Shaping a minibinder for a Succinimonas DUF2498 protein

A phenylalanine projects from a helix of the DUF2498 family protein from Succinimonas, offering a flat, oily ring to whatever lies against it. Asparagines and a histidine share its helix, and charged side chains line the neighbouring strands. This surface is the target for an 80-residue minibinder.

The target sequence, which may be one domain of the protein: MTDTPDCEQSLHEEDFSENTECTGIFGSARPQKAPVSREEIIRMANEMIKKDWEYMDGMEVNDALQRDEAIVLRGEFFLDAQGLPTPKTNAVFNMFHRVSVELSRKYRIAQAPASPSDK

The starting binder: SMSKFEKIIYLLKLVEFLLGKEISLKIIEKFEDKVMEVAKNSKSDKEMRKGLKKLLKDFGIEVSPKKLDFFVQKIKQMMQ

Predicted structure:
Amino acid sequence: MTDTPDCEQSLHEEDFSENTECTGIFGSARPQKAPVSREEIIRMANEMIKKDWEYMDGMEVNDALQRDEAIVLRGEFFLDAQGLPTPKTNAVFNMFHRVSVELSRKYRIAQAPASPSDK
Amino acid sequence: SMSKFEKIIYLLKLVEFLLGKEISLKIIEKFEDKVMEVAKNSKSDKEMRKGLKKLLKDFGIEVSPKKLDFFVQKIKQMMQ
């Protein structure tokens, strides 16, 4: 174990492992999530946060990305001038997590396959 | 309860917030394992805070007491 490593550049030869998905098409259950674009996830997430009971004016999802089975949402954190959390920060964390869990159950972000630059 | 991936994503956002910059998911995966060990092995809130502070330091993250309190609060919520 040399040291370069923890940079996880080792995808190496990217095999396609993960997203050759369309597999198993045989009359059995195949729980697959609907693929959607990153932009559509962002739009859906913004609609969902506006219905969330912790929503406050100005909260916004501005990016989304797929990490394994989960969709991670990014957006404003409302830190104070010293980079410290505010009550709005706490609400954003909780709300984004709830929305991420719900979206991750139904969807996955469609990506061009096989770019293992980062896994 | 949260799956491991959901915890990893939660921690990614939390650590990114504490550091003010992005950090790789591979590093967060290792961090999550250690957070779970600290939380499971702590017998009091004081033990947990101390263990989590040390863990953050081991990952090169120094935080003010107020940021540590926020971090501990969010870990407790994650564990619920």
């Amino acid at each position: 174990m040399t040291d370069t490593p923890d940079c996880e550049q080792s995808l190496h030869e990217e095999d396609f492992s993960e997203n050759t998905e369309c597999t198993g098409i045989f009359g059995s259950a195949r729980p697959q999530k609907a693929p959607v674009s990153r932009e559509e996830i962002i739009r859906m997430a913004n609609e969902m946060i506006k219905k969330d009971w912790e929503y406050m004016d100005g909260m916004e999802v501005n990016d989304a990305l797929q990490r394994d089975e989960a969709i991670v949402l990014r957006g404003e954190f409302f830190l104070d001038a010293q980079g410290l959390p505010t009550p709005k920060t706490n609400a954003v964390f909780n709300m984004f997590h709830r929305v991420s869990v719900e979206l991750s159950r139904k969807y996955r972000i469609a990506q061009a396959p096989a770019s293992p630059s980062d896994k | 309860s949260m799956s491991k991936f959901e915890k990893i994503i939660y921690l990614l956002k939390l650590v990114e917030f504490l550091l003010g910059k992005e950090i790789s998911l591979k590093i967060i995966e290792k961090f999550e394992d250690k957070v779970m060990e600290v939380a499971k092995n702590s017998k009091s809130d004081k033990e947990m805070r101390k263990g989590l502070k040390k863990l953050l330091k081991d990952f090169g993250i120094e935080v003010s007491p107020k940021k540590l309190d926020f971090f501990v609060q969010k870990i407790k919520q994650m564990m619920q």

Nothing here has been tested in a lab, so every structure and every effect on binding is a model's prediction.

That phenylalanine is the target's Phe93. In the starting design, the binder's first helix meets it with Lys13, Leu14 and Phe17, and its fourth helix adds Lys74. Each round makes one or more changes to the template, meaning the best binder design so far.

Round 1 changes lysine 74 to glutamine, giving a poorer predicted binder. In the template, this lysine lies against the target's Phe93 and hydrogen bonds to its Asn90. Glutamine can also hydrogen bond, but it is shorter and uncharged. The variant cannot be placed reliably on the target, so which difference matters is unclear.

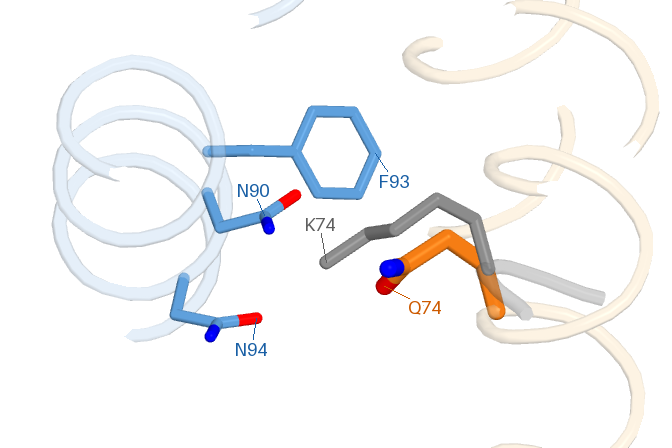
Lysine 74 to glutamine, with the old side chain in gray, the new one in orange, and the target's Asn90, Phe93 and Asn94 in blue. In every panel, a dashed line is a polar contact in that particular model; the text counts only contacts that most of the models share.

Round 2 combines phenylalanine 5 to glutamate, lysine 67 to valine and lysine 74 to glutamine. The result is a far poorer predicted binder. The binder's Phe5 rests against the target's Asp68 and Glu69, while its Lys67 touches the target's Gly83 and Leu84. A glutamate beside acidic residues may be repelled, but there is no dependable structure to check, and the blame cannot be assigned to one change.

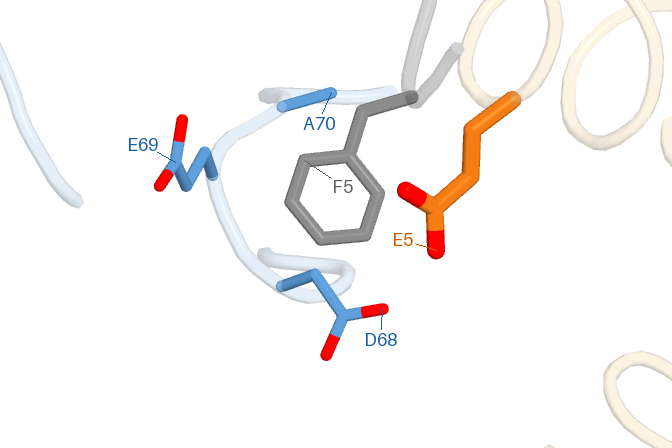
Phenylalanine 5 to glutamate, beside the target's Asp68, Glu69 and Ala70.

In round 3, changing phenylalanine 70 to leucine makes a poorer predicted binder. The original ring reaches from the fourth helix to the target's Pro85. Aromatic rings often stack well on proline, and leucine may be an inadequate substitute for that flat face, though its own position is uncertain.

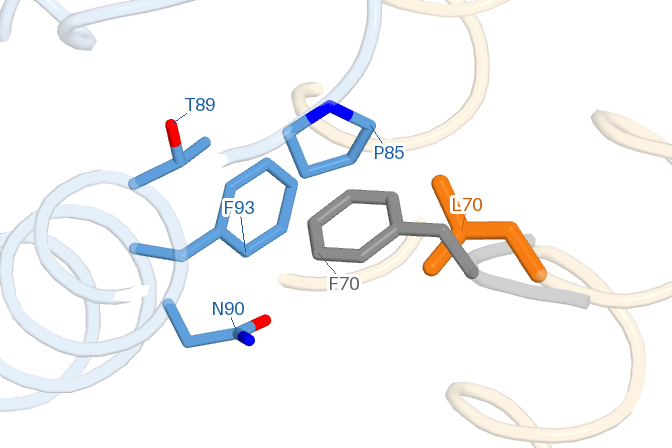
Phenylalanine 70 to leucine, with the target's Pro85, Thr89, Asn90 and Phe93.

Round 4 takes tyrosine 10 to glutamine, serine 24 to phenylalanine and lysine 30 to arginine, and yields a poorer predicted binder. Of the original residues, only Tyr10 touches the target consistently, at His97. Losing that pairing of rings is a plausible cause, but the changes come together and produce no trustworthy arrangement of the complex.

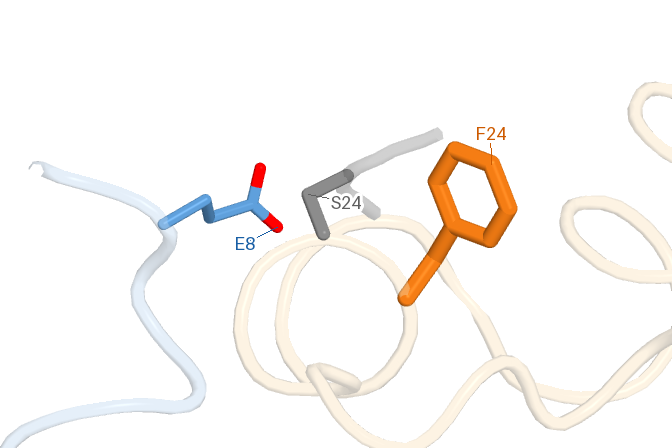
Serine 24 to phenylalanine, overlaid on the template's pose, with the target's Glu8.

Round 5 trims leucine 14 to valine, and the variant is a poorer predicted binder. Leu14 sits against the target's Phe93. Valine is also hydrophobic, but it has less reach and is less comfortable in a helix. Either could matter, and the prediction does not settle where it ends up.

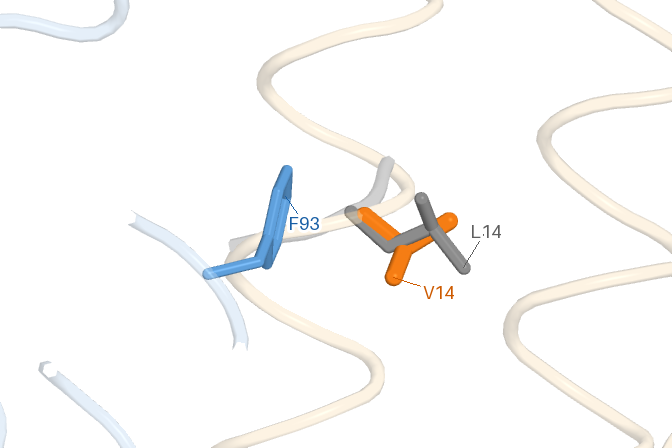
Leucine 14 to valine, overlaid on the template's pose, next to the target's Phe93.

Round 6 trims isoleucine 23 to valine, and the variant is a better predicted binder. Neither side chain keeps a steady hold on the target from this loop, so direct contacts do not explain the gain. Elsewhere, the binder's Leu12 now meets the target's Arg67, and the binder's Glu16 forms a salt bridge with that arginine. The target's Asp68 gains contact with the binder's Leu25 and is no longer close to the like-charged Glu29 of the binder. A small shift in seating may be matching the charges more comfortably. Val23 joins the template.

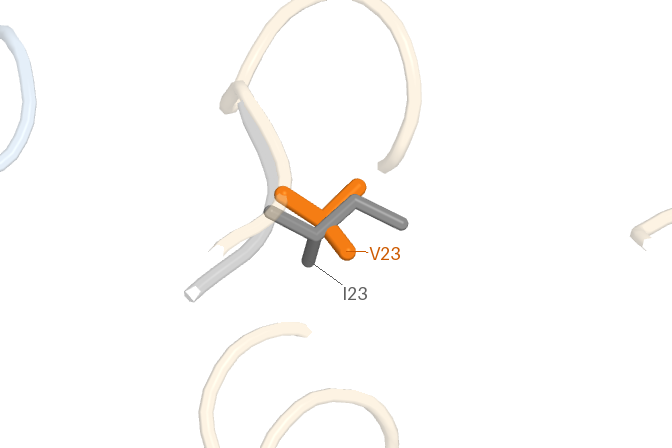
Isoleucine 23 to valine, with the old binder laid onto the new pose and no target residue near enough to draw.

Round 7, leucine 14 to tyrosine, produces a far poorer predicted binder. The leucine's contact with the target's Phe93 gives way to a complex that cannot be modelled with confidence. Since the smaller valine also loses ground, the space beside that ring may be closely fitted to leucine.

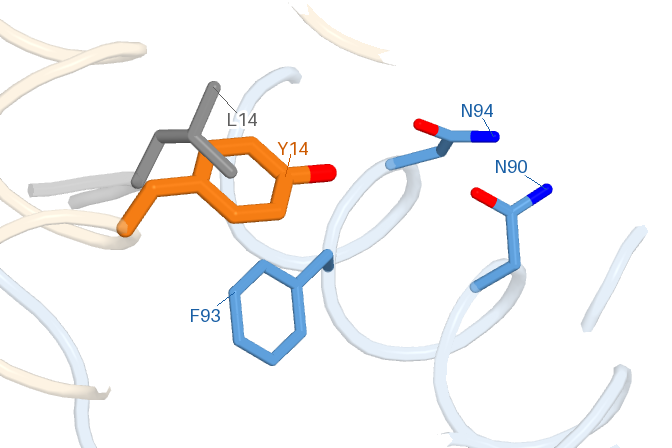
Leucine 14 to tyrosine, with the target's Asn90, Phe93 and Asn94.

Round 8 brings together leucine 14 to isoleucine, glutamate 16 to tryptophan and phenylalanine 70 to asparagine. This is a much poorer predicted binder. In the template, Leu14 touches the target's Phe93, Glu16 pairs with its Arg67, and Phe70 lies on its Pro85 and Asn90. Shape, charge and aromatic surface all change at once, and without a reliable pose their effects cannot be separated.

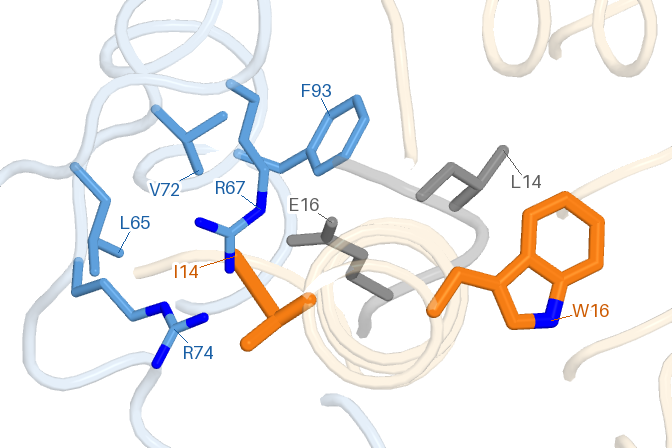
Leucine 14 to isoleucine and glutamate 16 to tryptophan, overlaid on the template's pose, with the target's Leu65, Arg67, Val72, Arg74 and Phe93.

In round 9, methionine 2 to tyrosine, glutamate 6 to asparagine and lysine 74 to isoleucine add up to a far poorer predicted binder. The template's Met2 leans on the target's His97, and its Glu6 makes a backbone hydrogen bond to that histidine while touching the target's Val101. The binder's Lys74 by now hydrogen bonds to the target's Asn94 as well as Asn90. Disturbing both areas may be too much, although the new contacts are unresolved.

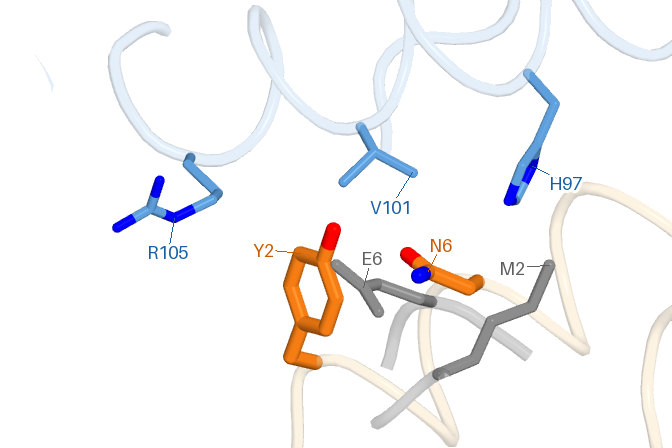
Glutamate 6 to asparagine and methionine 2 to tyrosine, near the target's His97, Val101 and Arg105.

Round 10 changes glutamine 77 to arginine, leaving a poorer predicted binder. From the fourth helix, the glutamine only grazes the target's Asn90 and Asn94, and the arginine just brushes Asn94. Farther away, the binder's Leu12 loses contact with the target's Arg67. That may contribute, but the local contacts explain little.

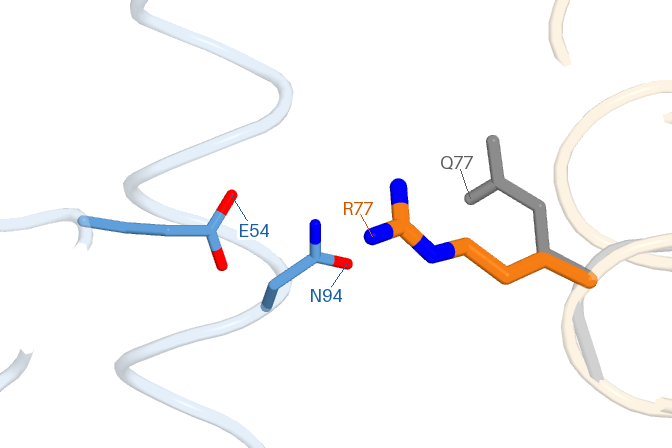
Glutamine 77 to arginine, with the old binder laid onto the new pose, near the target's Glu54 and Asn94.

Round 11 repeats lysine 74 to glutamine, now alongside Val23, and it is a far poorer predicted binder. Again no clear pose emerges. The lysine being replaced has a hydrogen bond to the target's Asn94 that it lacks in round 1, which might explain the steeper cost on this template.

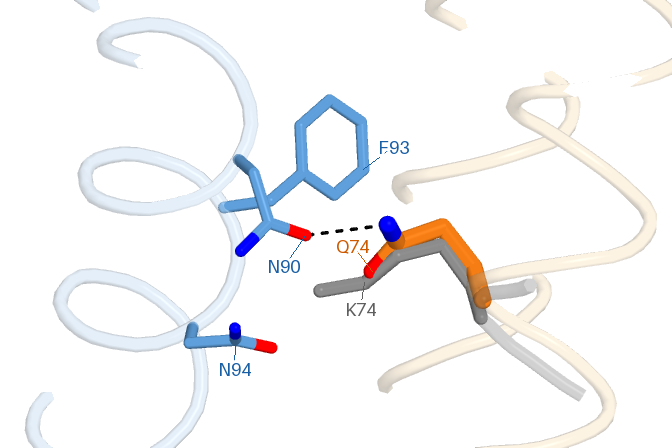
Lysine 74 to glutamine, among the target's Asn90, Phe93 and Asn94.

Round 12 takes lysine 74 to serine, also a far poorer predicted binder. The short serine keeps none of the lysine's contacts with the target's Asn90, Phe93 and Asn94. The binder's Phe17 and Phe70 gain contact with Phe93, and its Glu6 with the target's His97, without making up the difference. Serine may simply be too small to reach across.

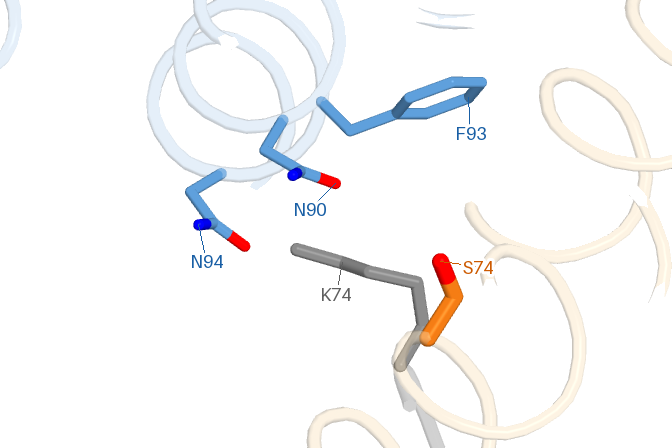
Lysine 74 to serine, with the target's Asn90, Phe93 and Asn94.

With methionine 2 to serine, round 13 gives a much poorer predicted binder. Methionine reaches from the binder's opening loop to the target's His97, whereas serine makes no lasting contact. The backbone hydrogen bond from the binder's Glu6 to that histidine also disappears, suggesting that Met2 helps seat the start of the first helix.

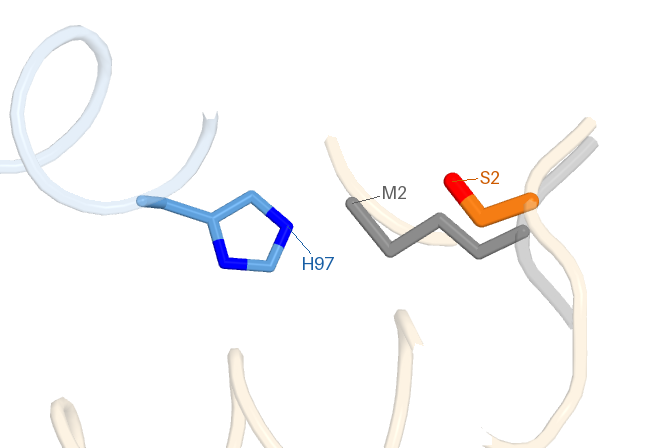
Methionine 2 to serine, beside the target's His97.

Round 14 changes phenylalanine 5 to threonine, tyrosine 10 to asparagine and leucine 14 to valine. Together they make a far poorer predicted binder. In the template, Phe5 touches the target's Glu69 and Ser104, Tyr10 its Phe93 and His97, and Leu14 its Phe93. Every replacement is smaller, so the first helix probably loses packing surface, though no firm pose confirms it.

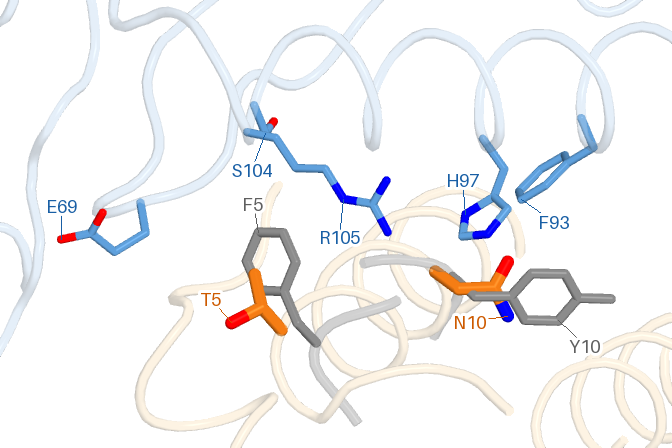
Tyrosine 10 to asparagine and phenylalanine 5 to threonine, with the target's Glu69, Phe93, His97, Ser104 and Arg105.

Round 15 changes glutamate 16 to methionine, and a far poorer predicted binder results. The glutamate forms a salt bridge with the target's Arg67, which neutral methionine cannot do. The variant's placement is uncertain, but a negative charge plausibly suits a patch that holds both Arg67 and Arg74 of the target.

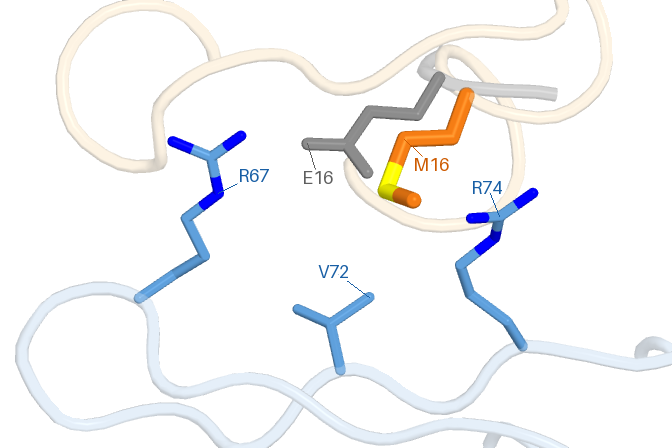
Glutamate 16 to methionine, with the target's Arg67, Val72 and Arg74.

Round 16 changes leucine 25 to tyrosine, making a far better predicted binder. From the second helix, both side chains lie against the target's Arg67 and Asp68. Tyrosine may suit this polar edge better, since its ring can rest against arginine and its hydroxyl tolerates water and nearby charges. The contacts alone do not account for so large a gain: the binder's Glu16 even loses its salt bridge to Arg67, and its Phe70 leaves the target's Asn90. That particular bridge therefore seems dispensable even where the glutamate is useful. Tyr25 is carried forward.

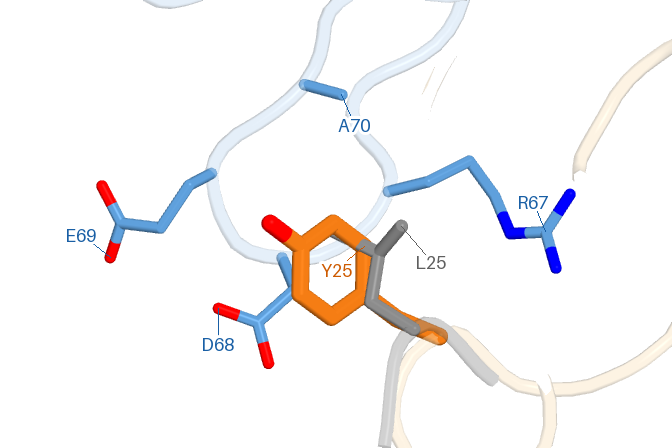
Leucine 25 to tyrosine, with the target's Arg67, Asp68, Glu69 and Ala70.

Round 17 combines tyrosine 10 to leucine, lysine 13 to methionine and asparagine 41 to lysine. The outcome is a better predicted binder. Leu10 keeps the tyrosine's partners, the target's Phe93 and His97. Lys13 touches the target's Val72, Phe77 and Phe93 and hydrogen bonds to the backbone of its Leu73, whereas Met13 settles among the target's Phe93, Phe96 and His97. Position 41, in the second helix, has no steady contact either way.

The binder's Glu16 also regains its bridge to the target's Arg67, and the binder's Phe70 picks up the target's Asn90 and Phe93. An uncharged, flexible methionine may sit more easily among rings than lysine does, but no variant isolates it. All three changes enter the template.

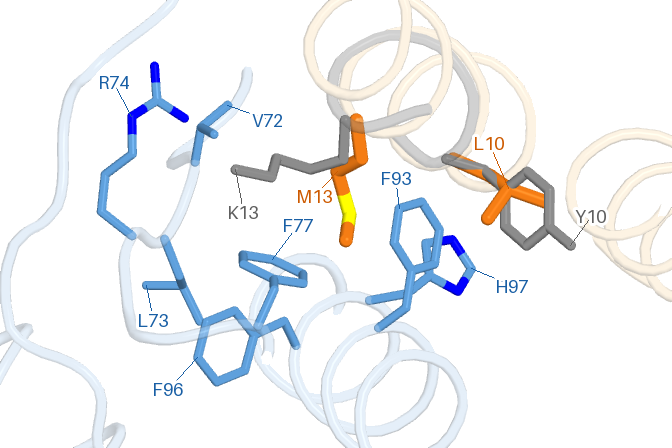
Lysine 13 to methionine and tyrosine 10 to leucine, with target residues including Val72, Phe77, Phe93, Phe96 and His97.

Round 18 changes lysine 74 to asparagine, which is about as good a predicted binder as the template. The lysine's hydrogen bonds to the target's Asn90 and Asn94 and its contact with Phe93 give way to a faint touch on Asn94. The binder's Phe17 also loses the target's Thr89. These contacts do not explain why the design holds up. Asparagine may suit the spot better than glutamine or serine, or the newer template may depend less on this position. The template keeps Lys74.

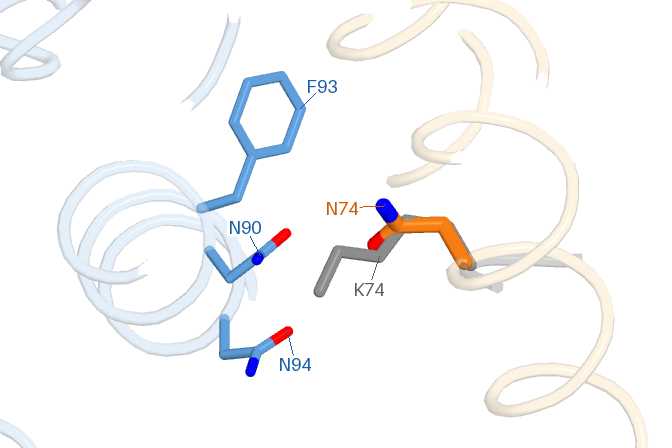
Lysine 74 to asparagine, with the target's Asn90, Phe93 and Asn94.

The best design overall comes from round 17, carrying Leu10, Met13, Val23, Tyr25 and Lys41. It is a far better predicted binder than the start, and its interface is modelled with confidence.

Its sequence: SMSKFEKIILLLMLVEFLLGKEVSYKIIEKFEDKVMEVAKKSKSDKEMRKGLKKLLKDFGIEVSPKKLDFFVQKIKQMMQ

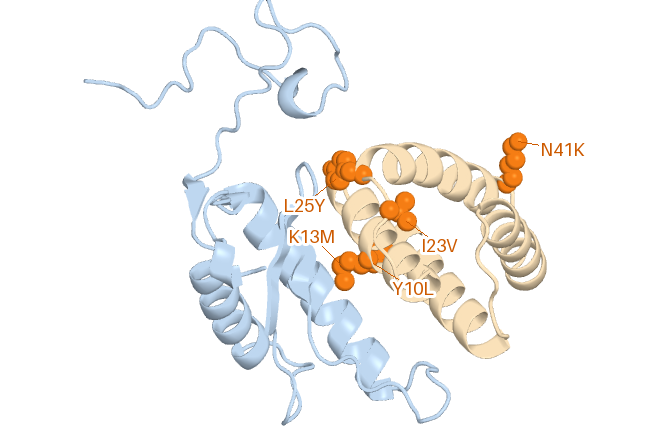
The whole final complex, with the target in pale blue, the binder in pale orange, and side chains that differ from the start as orange spheres.

The predictions favor a fitted hydrophobic surface around the target's Phe93 and His97, supplied here by the binder's Leu10, Met13, Leu14 and Phe17. They also favor a long, oily side chain at binder position 2, against His97, and an aromatic ring at position 70, against the target's Pro85. Around the target's Arg67, they prefer glutamate at binder position 16 and tyrosine at 25, with valine at 23 in the connecting loop. Lysine at binder position 74 reaches the target's Asn90 and Asn94, although asparagine does about as well in the best design.

The changes to avoid, by these same predictions, are shrinking or enlarging the binder's Leu14, cutting Met2 down to serine, removing the ring at 70, replacing the acid at 16 with methionine, and putting glutamine or serine at 74 or arginine at 77. As modelled, this target wants close nonpolar packing on its helix, and an acid and a polar ring beside its arginines.